# Side-chain swaps in a minibinder for a Tetrahymena protein

Our target is a putative DNA topoisomerase from Tetrahymena thermophila, or possibly one domain of it.

Target sequence: MKQQIKYYHQLEEFQNSSLQSHQVLHIDLSENEISDQGVLVLGSALENCTNLSNLTLCLVVNQIGDQGASALGFSLANCTNLSNLTLDFRGNEIGDQGALVLGFTLANCTNLSKLELYLGENQIHQSQQLKVKSKCLKSKRLVTFEICFY

Starting binder: SELRKELFKLFRELRKNEEYRERKEKLHGKKAEVAESEEDPTEEEIEELEKLQKEYYDVIIDILVERIKNEGYIENRKELMDIMFRLFFRPLSQ

Modelled complex:
């Protein structure tokens, strides 16, 4: 029997759910016109998911910039039981600074051991991609990570 | 940039399309059903998810193709098609 995944594809439904009950969570808000403000709401709800260990978060083709990406990174770092994270930001408006802050905050997550991060089709210069990866390479807790800029 | 503005404009129009909304909802409904089950998905359920995902992506591509055919001018159309391919036809968005 697999661990039950809770699945949401509307922010309001997730936000109004029993947040402390979620251990394995899949949230797909792709093509939902999510702004930086929407990501702040999402991050706040995720911080209340105090038992969350596994998160898959798909935010493909939204309007998220540096501020939203950075804020989400800090919110996820406050998810102290989070060990496995898949975060898909493809097709947003994240620039170099947002990507660097995101890499830094995720590398400092206390219990995070597995990370998949997708940053393709954003506004991140190729010259900065190695710097983002190097933040995660310095983590003492990440066993595996994959950062894709495609 | 101008290309990214075109991408967001396309999806704003897609969200108004009834078939797009129906196929998106059907796909997500099935994903939720499979994910929330206490049992691993069967081969048949995996095949159904793949079929629903293809049907969802086909609507997006059909609308884009019709815009290219009907509008006479779409700046950077090749680049937009390349981005759409990378976003929707790569198997890594999981």

All the structures and binding effects here are computed, and it would take experiments to confirm them.

## 1. Positions 83 and 88

We begin by changing the binder's isoleucine 83 to alanine and phenylalanine 88 to glutamate. Predicted affinity falls far below that of the parent, our best design so far. In the parent, these fourth-helix residues rest against the target's Glu121 and Glu31, respectively. The variant cannot be placed reliably, but shrinking one side chain and bringing an acid near Glu31 could both hurt.

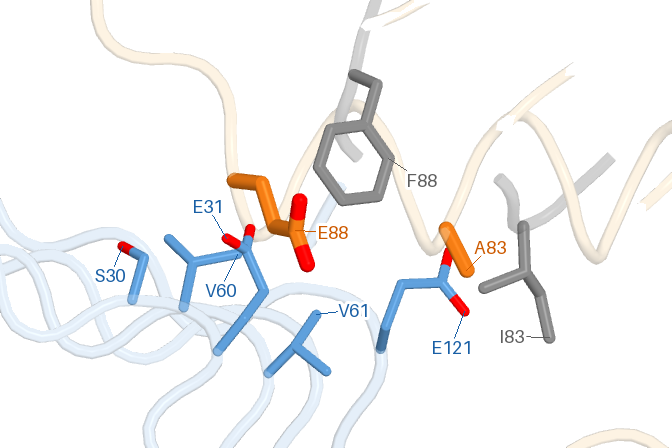
Phenylalanine 88 to glutamate and isoleucine 83 to alanine, overlaid on the parent's pose near target Glu31 and Glu121, with old side chains gray, new ones orange and target residues blue. Here and below, any dashes link polar atoms that lie close in one sampled model; only those that persist from model to model count as bonds in the text.

## 2. Positions 8 and 37

Next we examine binding with phenylalanine 8 to leucine and serine 37 to alanine, and the prediction is a loss. On the first helix, Phe8 lies against the target's Asn62, Gln63 and Glu93. Leucine holds none of these, perhaps because it lacks the ring's broad face. The binder's Arg12 also loses its salt bridge to target Glu33, while position 37 only grazes the target either way.

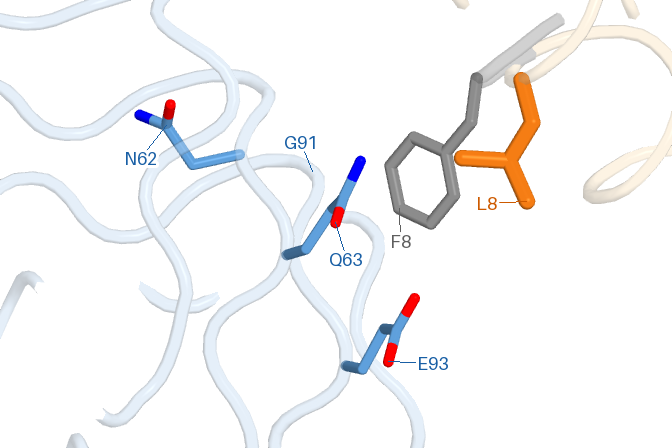
Phenylalanine 8 to leucine, beside target Asn62, Gln63 and Glu93.

## 3. Positions 32 and 38

Grafting alanine 32 to lysine and glutamate 38 to leucine onto the parent improves its predicted grip. Lys32, on the second helix, keeps alanine's contact with target Tyr7 and adds a hydrogen bond to its backbone, despite the target's positive Lys6 nearby. Leu38 settles against target Gln4, where glutamate merely brushed Lys2. Either swap could be helping, and both go into the new parent.

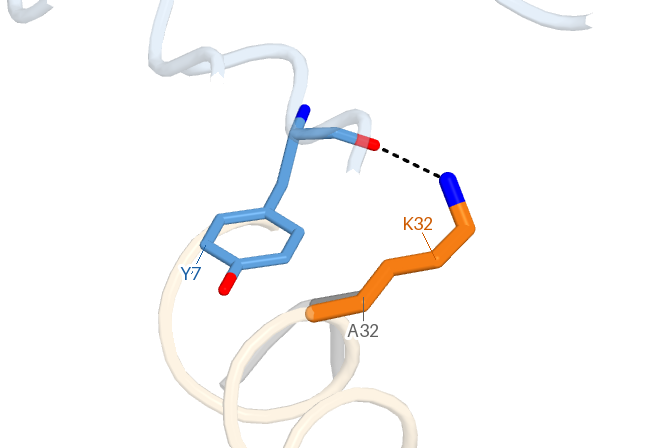
Alanine 32 to lysine, beside target Tyr7.

## 4. Positions 11 and 89

With phenylalanine 11 to tyrosine and phenylalanine 89 to lysine, computed affinity stands about level with the parent's. Phe11, on the first helix, touches the target's Glu31 and Val61; tyrosine keeps only Val61. Position 89 has no lasting contact in either form. New packing by the binder's Leu87 may offset the loss. We keep the parent.

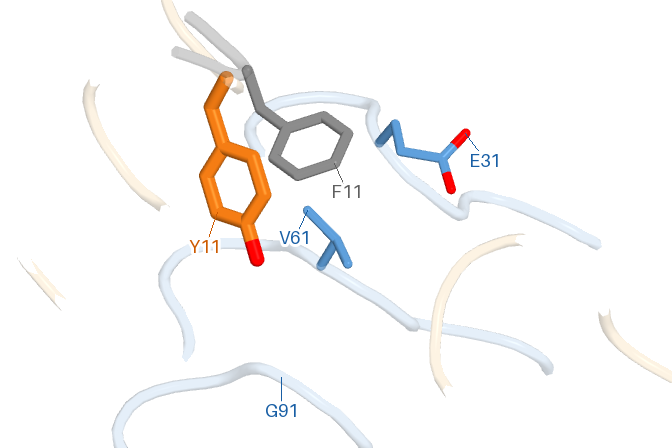
Phenylalanine 11 to tyrosine, near target Glu31 and Val61.

## 5. Positions 11 and 32

Now take phenylalanine 11 to glutamine with lysine 32 to arginine. The modelled result is a large loss of binding, with no dependable pose to inspect. Glutamine removes the ring that covers target Val61, and arginine's bulkier tip may fit poorly by target Tyr7, but these are guesses.

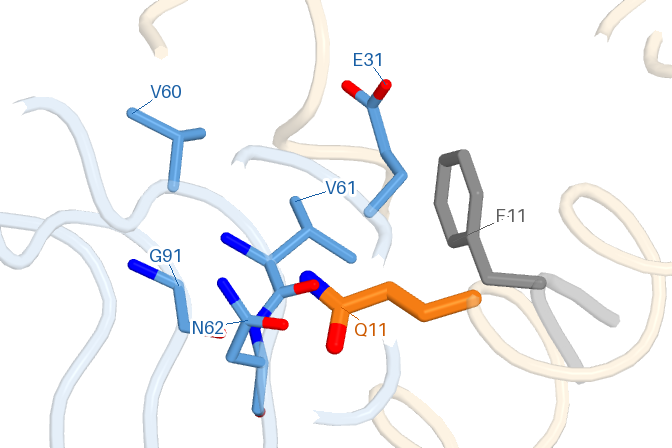
Phenylalanine 11 to glutamine, overlaid on the parent's pose near target Glu31 and Val61.

## 6. Positions 36 and 87

Introducing glutamate 36 to lysine and leucine 87 to methionine greatly loosens the predicted grip. Glu36, on the second helix, pairs with the target's Lys6 and hydrogen-bonds to its Tyr7 backbone. Lysine loses both, keeping just a backbone bond to target Gln4, so charge reversal is a plausible culprit. Methionine changes things too, trading target Arg90 for Val61 and Gly91 while staying on Glu121.

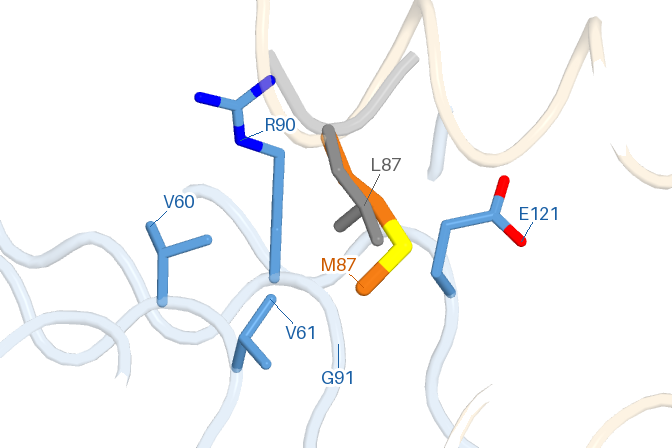
Leucine 87 to methionine, among target Val61, Arg90, Gly91 and Glu121.

## 7. Positions 36 and 92

After glutamate 36 to proline and leucine 92 to phenylalanine, expected affinity sits far below the parent's, and the pose is uncertain. Proline has neither a charge for target Lys6 nor a backbone NH, and it may distort the helix. A ring at 92 might also crowd the target's Arg90 and Tyr118, where leucine rests.

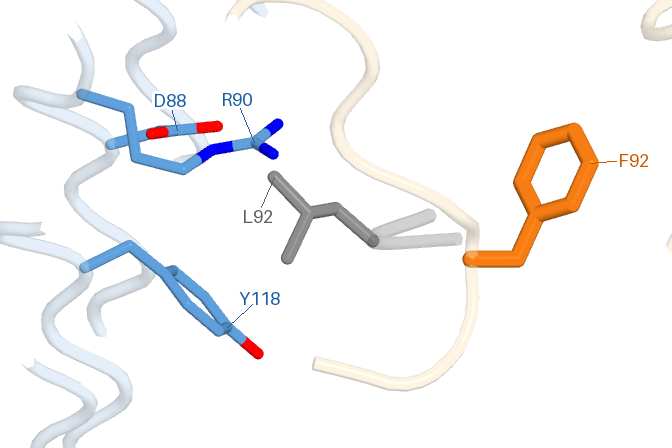
Leucine 92 to phenylalanine, overlaid on the parent's pose near target Arg90 and Tyr118.

## 8. Positions 3 and 93

For leucine 3 to valine with serine 93 to asparagine, the binding prediction is a gain. Neither position holds the target steadily, before or after. Elsewhere, the binder's Leu87 takes over a backbone hydrogen bond to target Arg90 from its neighbor Arg86 and picks up target Gly91. The contacts offer no clear explanation, but this variant becomes the parent.

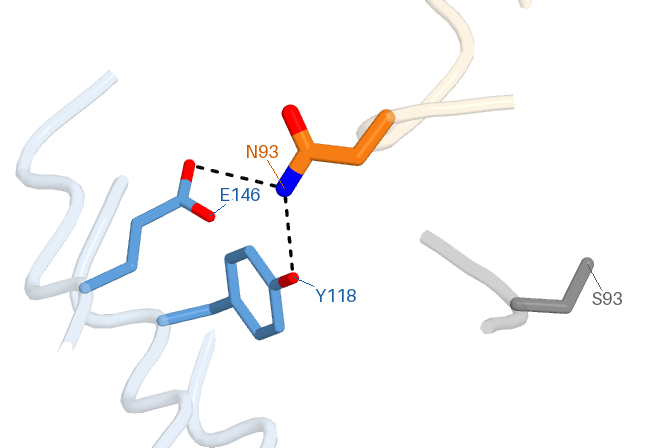
Serine 93 to asparagine, with the old binder overlaid on the new pose near target Tyr118 and Glu146.

## 9. Positions 8 and 35

Adding phenylalanine 8 to lysine and alanine 35 to histidine sharply weakens the modelled grip. No trustworthy pose emerges. We have removed the ring from the target's Asn62, Gln63, Asn92 and Glu93, and enlarged a small residue that sits against its Tyr7. Either could be costly.

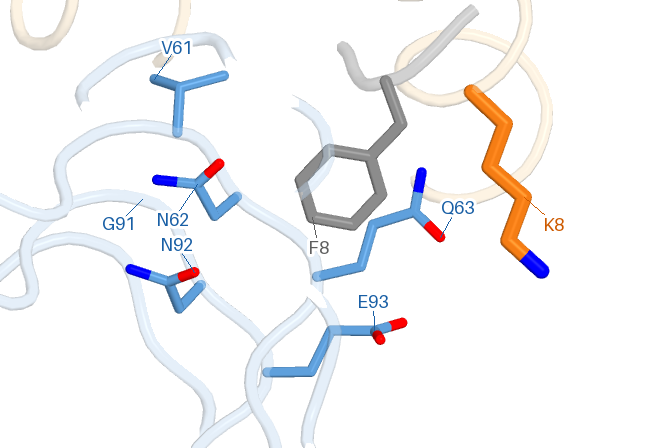
Phenylalanine 8 to lysine, overlaid on the parent's pose near target Asn62, Gln63, Asn92 and Glu93.

## 10. Positions 8 and 39

Pair phenylalanine 8 to lysine with glutamate 39 to lysine, and predicted affinity is lower than the parent's. Lys8 forms a salt bridge to target Glu93 but gives up the ring's packing, while position 39 still only skims target Lys2. As with leucine, the suggestion is that this patch prefers a broad, flat partner.

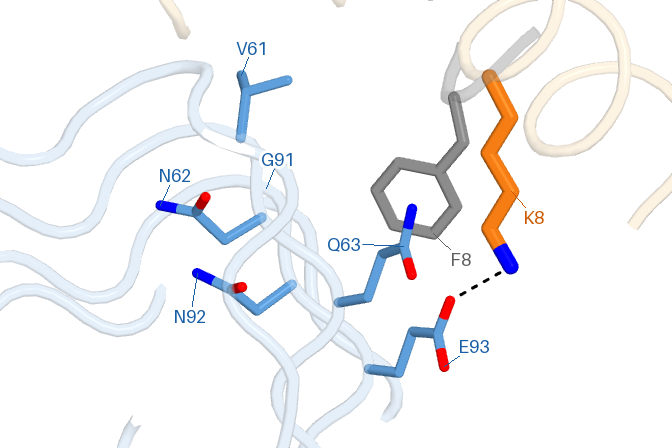
Phenylalanine 8 to lysine, beside target Glu93, Asn62 and Gln63.

## 11. Positions 25 and 39

Turning to glutamate 25 to isoleucine and glutamate 39 to glycine, we find a computed loss of binding. Glu25, on the second helix, leans on target His9, and isoleucine lets go. Gly39 gains a backbone hydrogen bond to target Lys2, which apparently does not compensate, perhaps because glycine also makes the loop floppier.

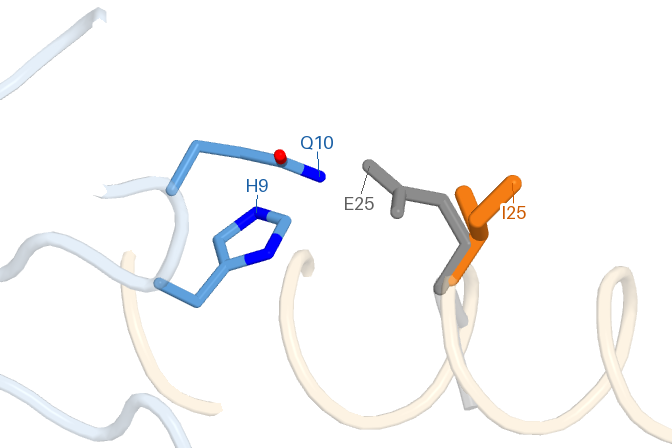
Glutamate 25 to isoleucine, near target His9 and Gln10.

## 12. Positions 38 and 89

Putting leucine 38 to proline and phenylalanine 89 to lysine into the parent tightens its predicted grip. Proline gives up leucine's contact with target Gln4, and position 89 remains unengaged. However, the binder's Lys31 gains a salt bridge to target Asp28, and its Ala35 regains target Ile5. Proline may be steadying the loop beside that helix, though we cannot separate the swaps. Both carry forward.

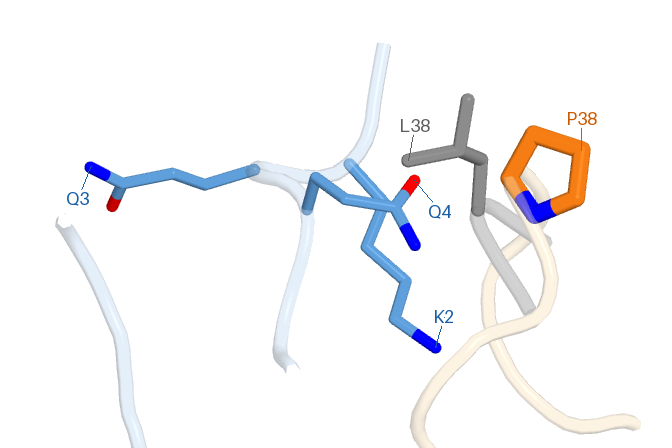
Leucine 38 to proline, near target Lys2, Gln3 and Gln4.

## 13. Positions 31 and 35

Modelled affinity after lysine 31 to methionine and alanine 35 to histidine comes in below the parent's. Methionine still lies on target Tyr7 but cannot form the salt bridge to Asp28. Histidine keeps the target's Ile5 and Tyr7 and reaches its His26, yet loses the backbone bond to Lys2. Extra packing seems a poor trade for those polar contacts.

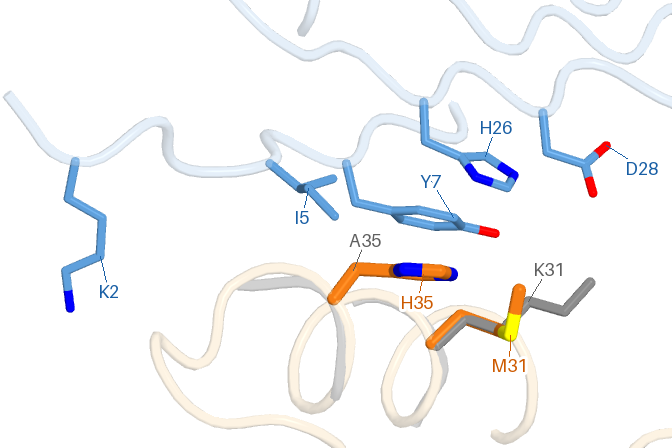
Alanine 35 to histidine and lysine 31 to methionine, among target Ile5, Tyr7, His26 and Asp28.

## 14. Positions 11 and 35

When we examine phenylalanine 11 to tyrosine with alanine 35 to histidine, the prediction is a steep loss of binding. Tyrosine keeps its packing and adds a hydrogen bond to target Glu31. Histidine reaches target His26 but drops Ile5 and Lys2, and the binder's Phe8 loses part of its footing. Every variant with His35 has fared worse, hinting that space there is tight.

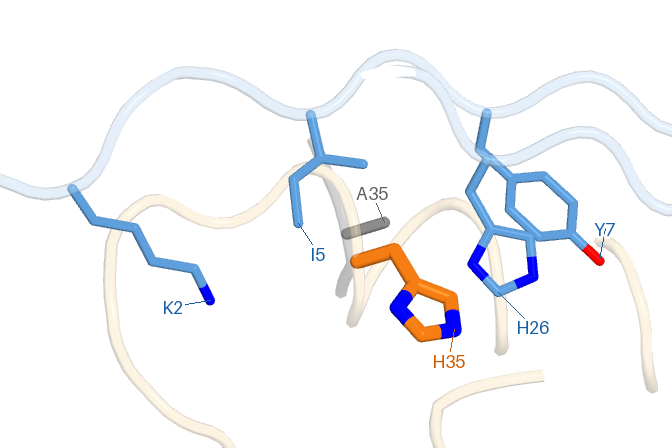
Alanine 35 to histidine, near target Lys2, Ile5, Tyr7 and His26.

## 15. Positions 11 and 61

Combining phenylalanine 11 to tyrosine with isoleucine 61 to valine leaves the expected grip much looser. Tyrosine now also reaches target Glu33 and bonds to its backbone, while the binder's Phe8 slips off target Asn62, Gln63 and Asn92. Binder position 61, on the third helix, stays clear of the target. Since tyrosine was tolerated earlier, altered packing within the binder may contribute.

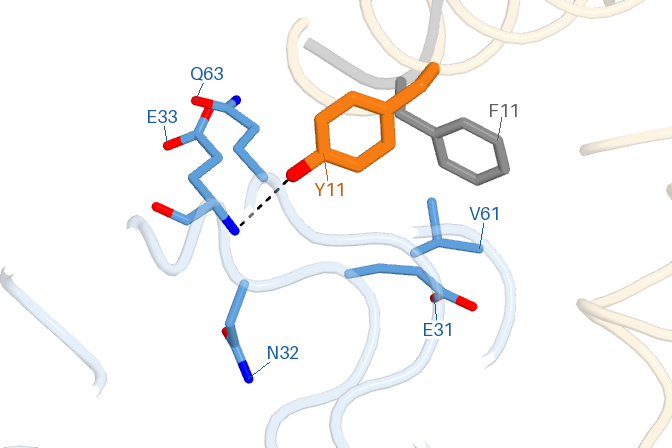
Phenylalanine 11 to tyrosine, beside target Glu31, Glu33 and Val61.

## 16. Positions 5 and 39

With lysine 5 to glutamate and glutamate 39 to arginine, computed affinity ends up far beneath the parent's. Position 5 makes no stable contact, and position 39 hardly meets target Lys2 in either form. Some packing shifts elsewhere, but the contacts do not account for so large a drop.

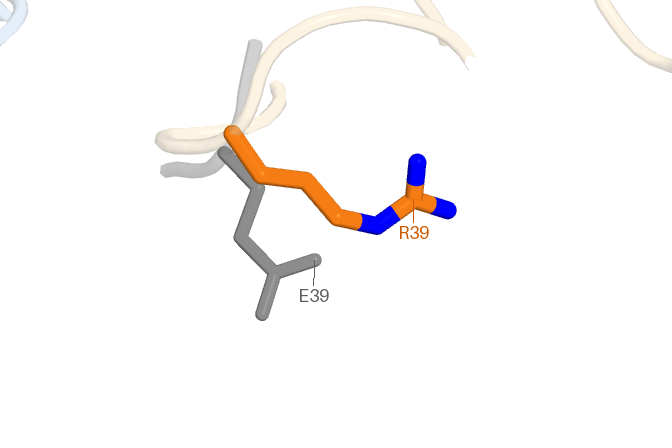
Glutamate 39 to arginine, with no target residue close enough to draw.

## 17. Positions 11 and 32

For phenylalanine 11 to tryptophan and lysine 32 to aspartate, the binding estimate is a major loss, and the variant finds no convincing pose. Tryptophan may be too bulky between the target's Glu31 and Val61. Aspartate is probably too short to reproduce lysine's hold on target Tyr7.

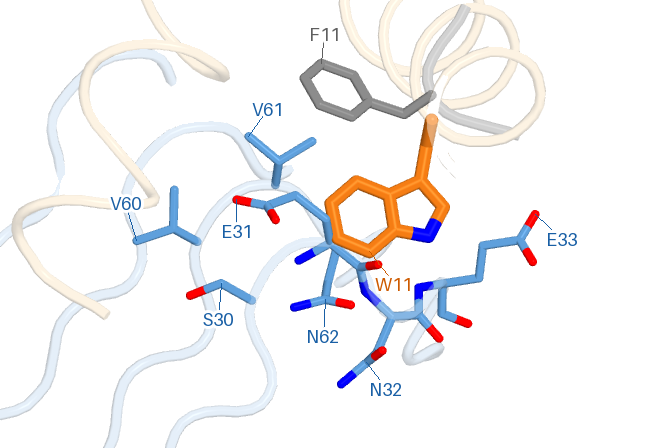
Phenylalanine 11 to tryptophan, overlaid on the parent's pose near target Glu31 and Val61.

## 18. Positions 11 and 12

Grafting on phenylalanine 11 to tryptophan and arginine 12 to threonine greatly weakens the predicted grip. Tryptophan keeps the target's Glu31 and Val61, but short, neutral threonine abandons arginine's salt bridge to Glu33. The binder's Phe8 also loses much of its packing, so the first helix may be seated differently.

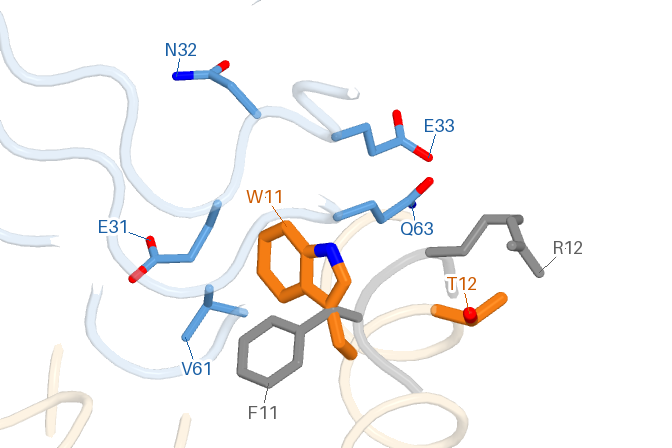
Phenylalanine 11 to tryptophan and arginine 12 to threonine, near target Glu31, Glu33 and Val61.

## What this target wants

Our best design is variant 12, predicted to bind far better than the start. It carries Val3, Lys32, Pro38, Lys89 and Asn93.

Final binder: SEVRKELFKLFRELRKNEEYRERKEKLHGKKKEVAESPEDPTEEEIEELEKLQKEYYDVIIDILVERIKNEGYIENRKELMDIMFRLFKRPLNQ

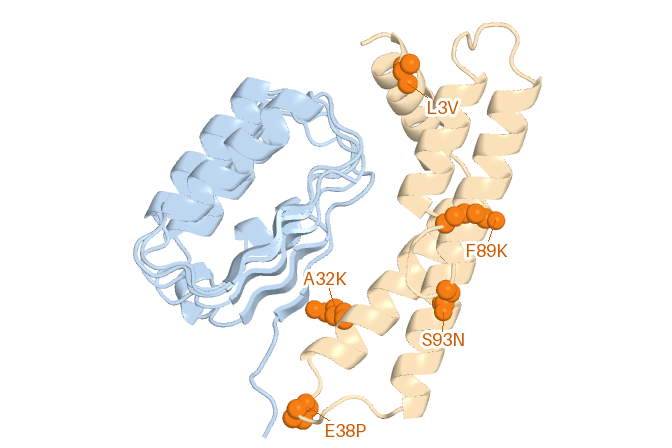
The final complex, with the target pale blue, the binder pale orange and side chains that differ from the start as orange spheres.

Because the swaps came in pairs, single-position lessons are inferences. On the binder's first helix, the predictions favor phenylalanine at 8 and 11, covering the target's loops around Val61 and Glu93, and arginine at 12 for its Glu33. The binder's Arg4, Arg15, Tyr20, Lys24 and Tyr56 supply further polar contacts, many to target Glu31, though none was varied.

Along the target's N-terminal stretch and neighboring strand, they favor binder lysines at 31 and 32 against Tyr7, with the former also pairing with Asp28. They also favor a small alanine at 35, glutamate at 36 beside target Lys6, and proline in the following loop. On the fourth helix, the binder's hydrophobic Ile83 and Leu87 and positive Arg86 meet target Glu121.

The predictions argue against removing or greatly enlarging the first helix's rings, adding bulk at 35, and giving up charges that complement the target. They also caution against replacing binder Glu39, even though it makes so little contact.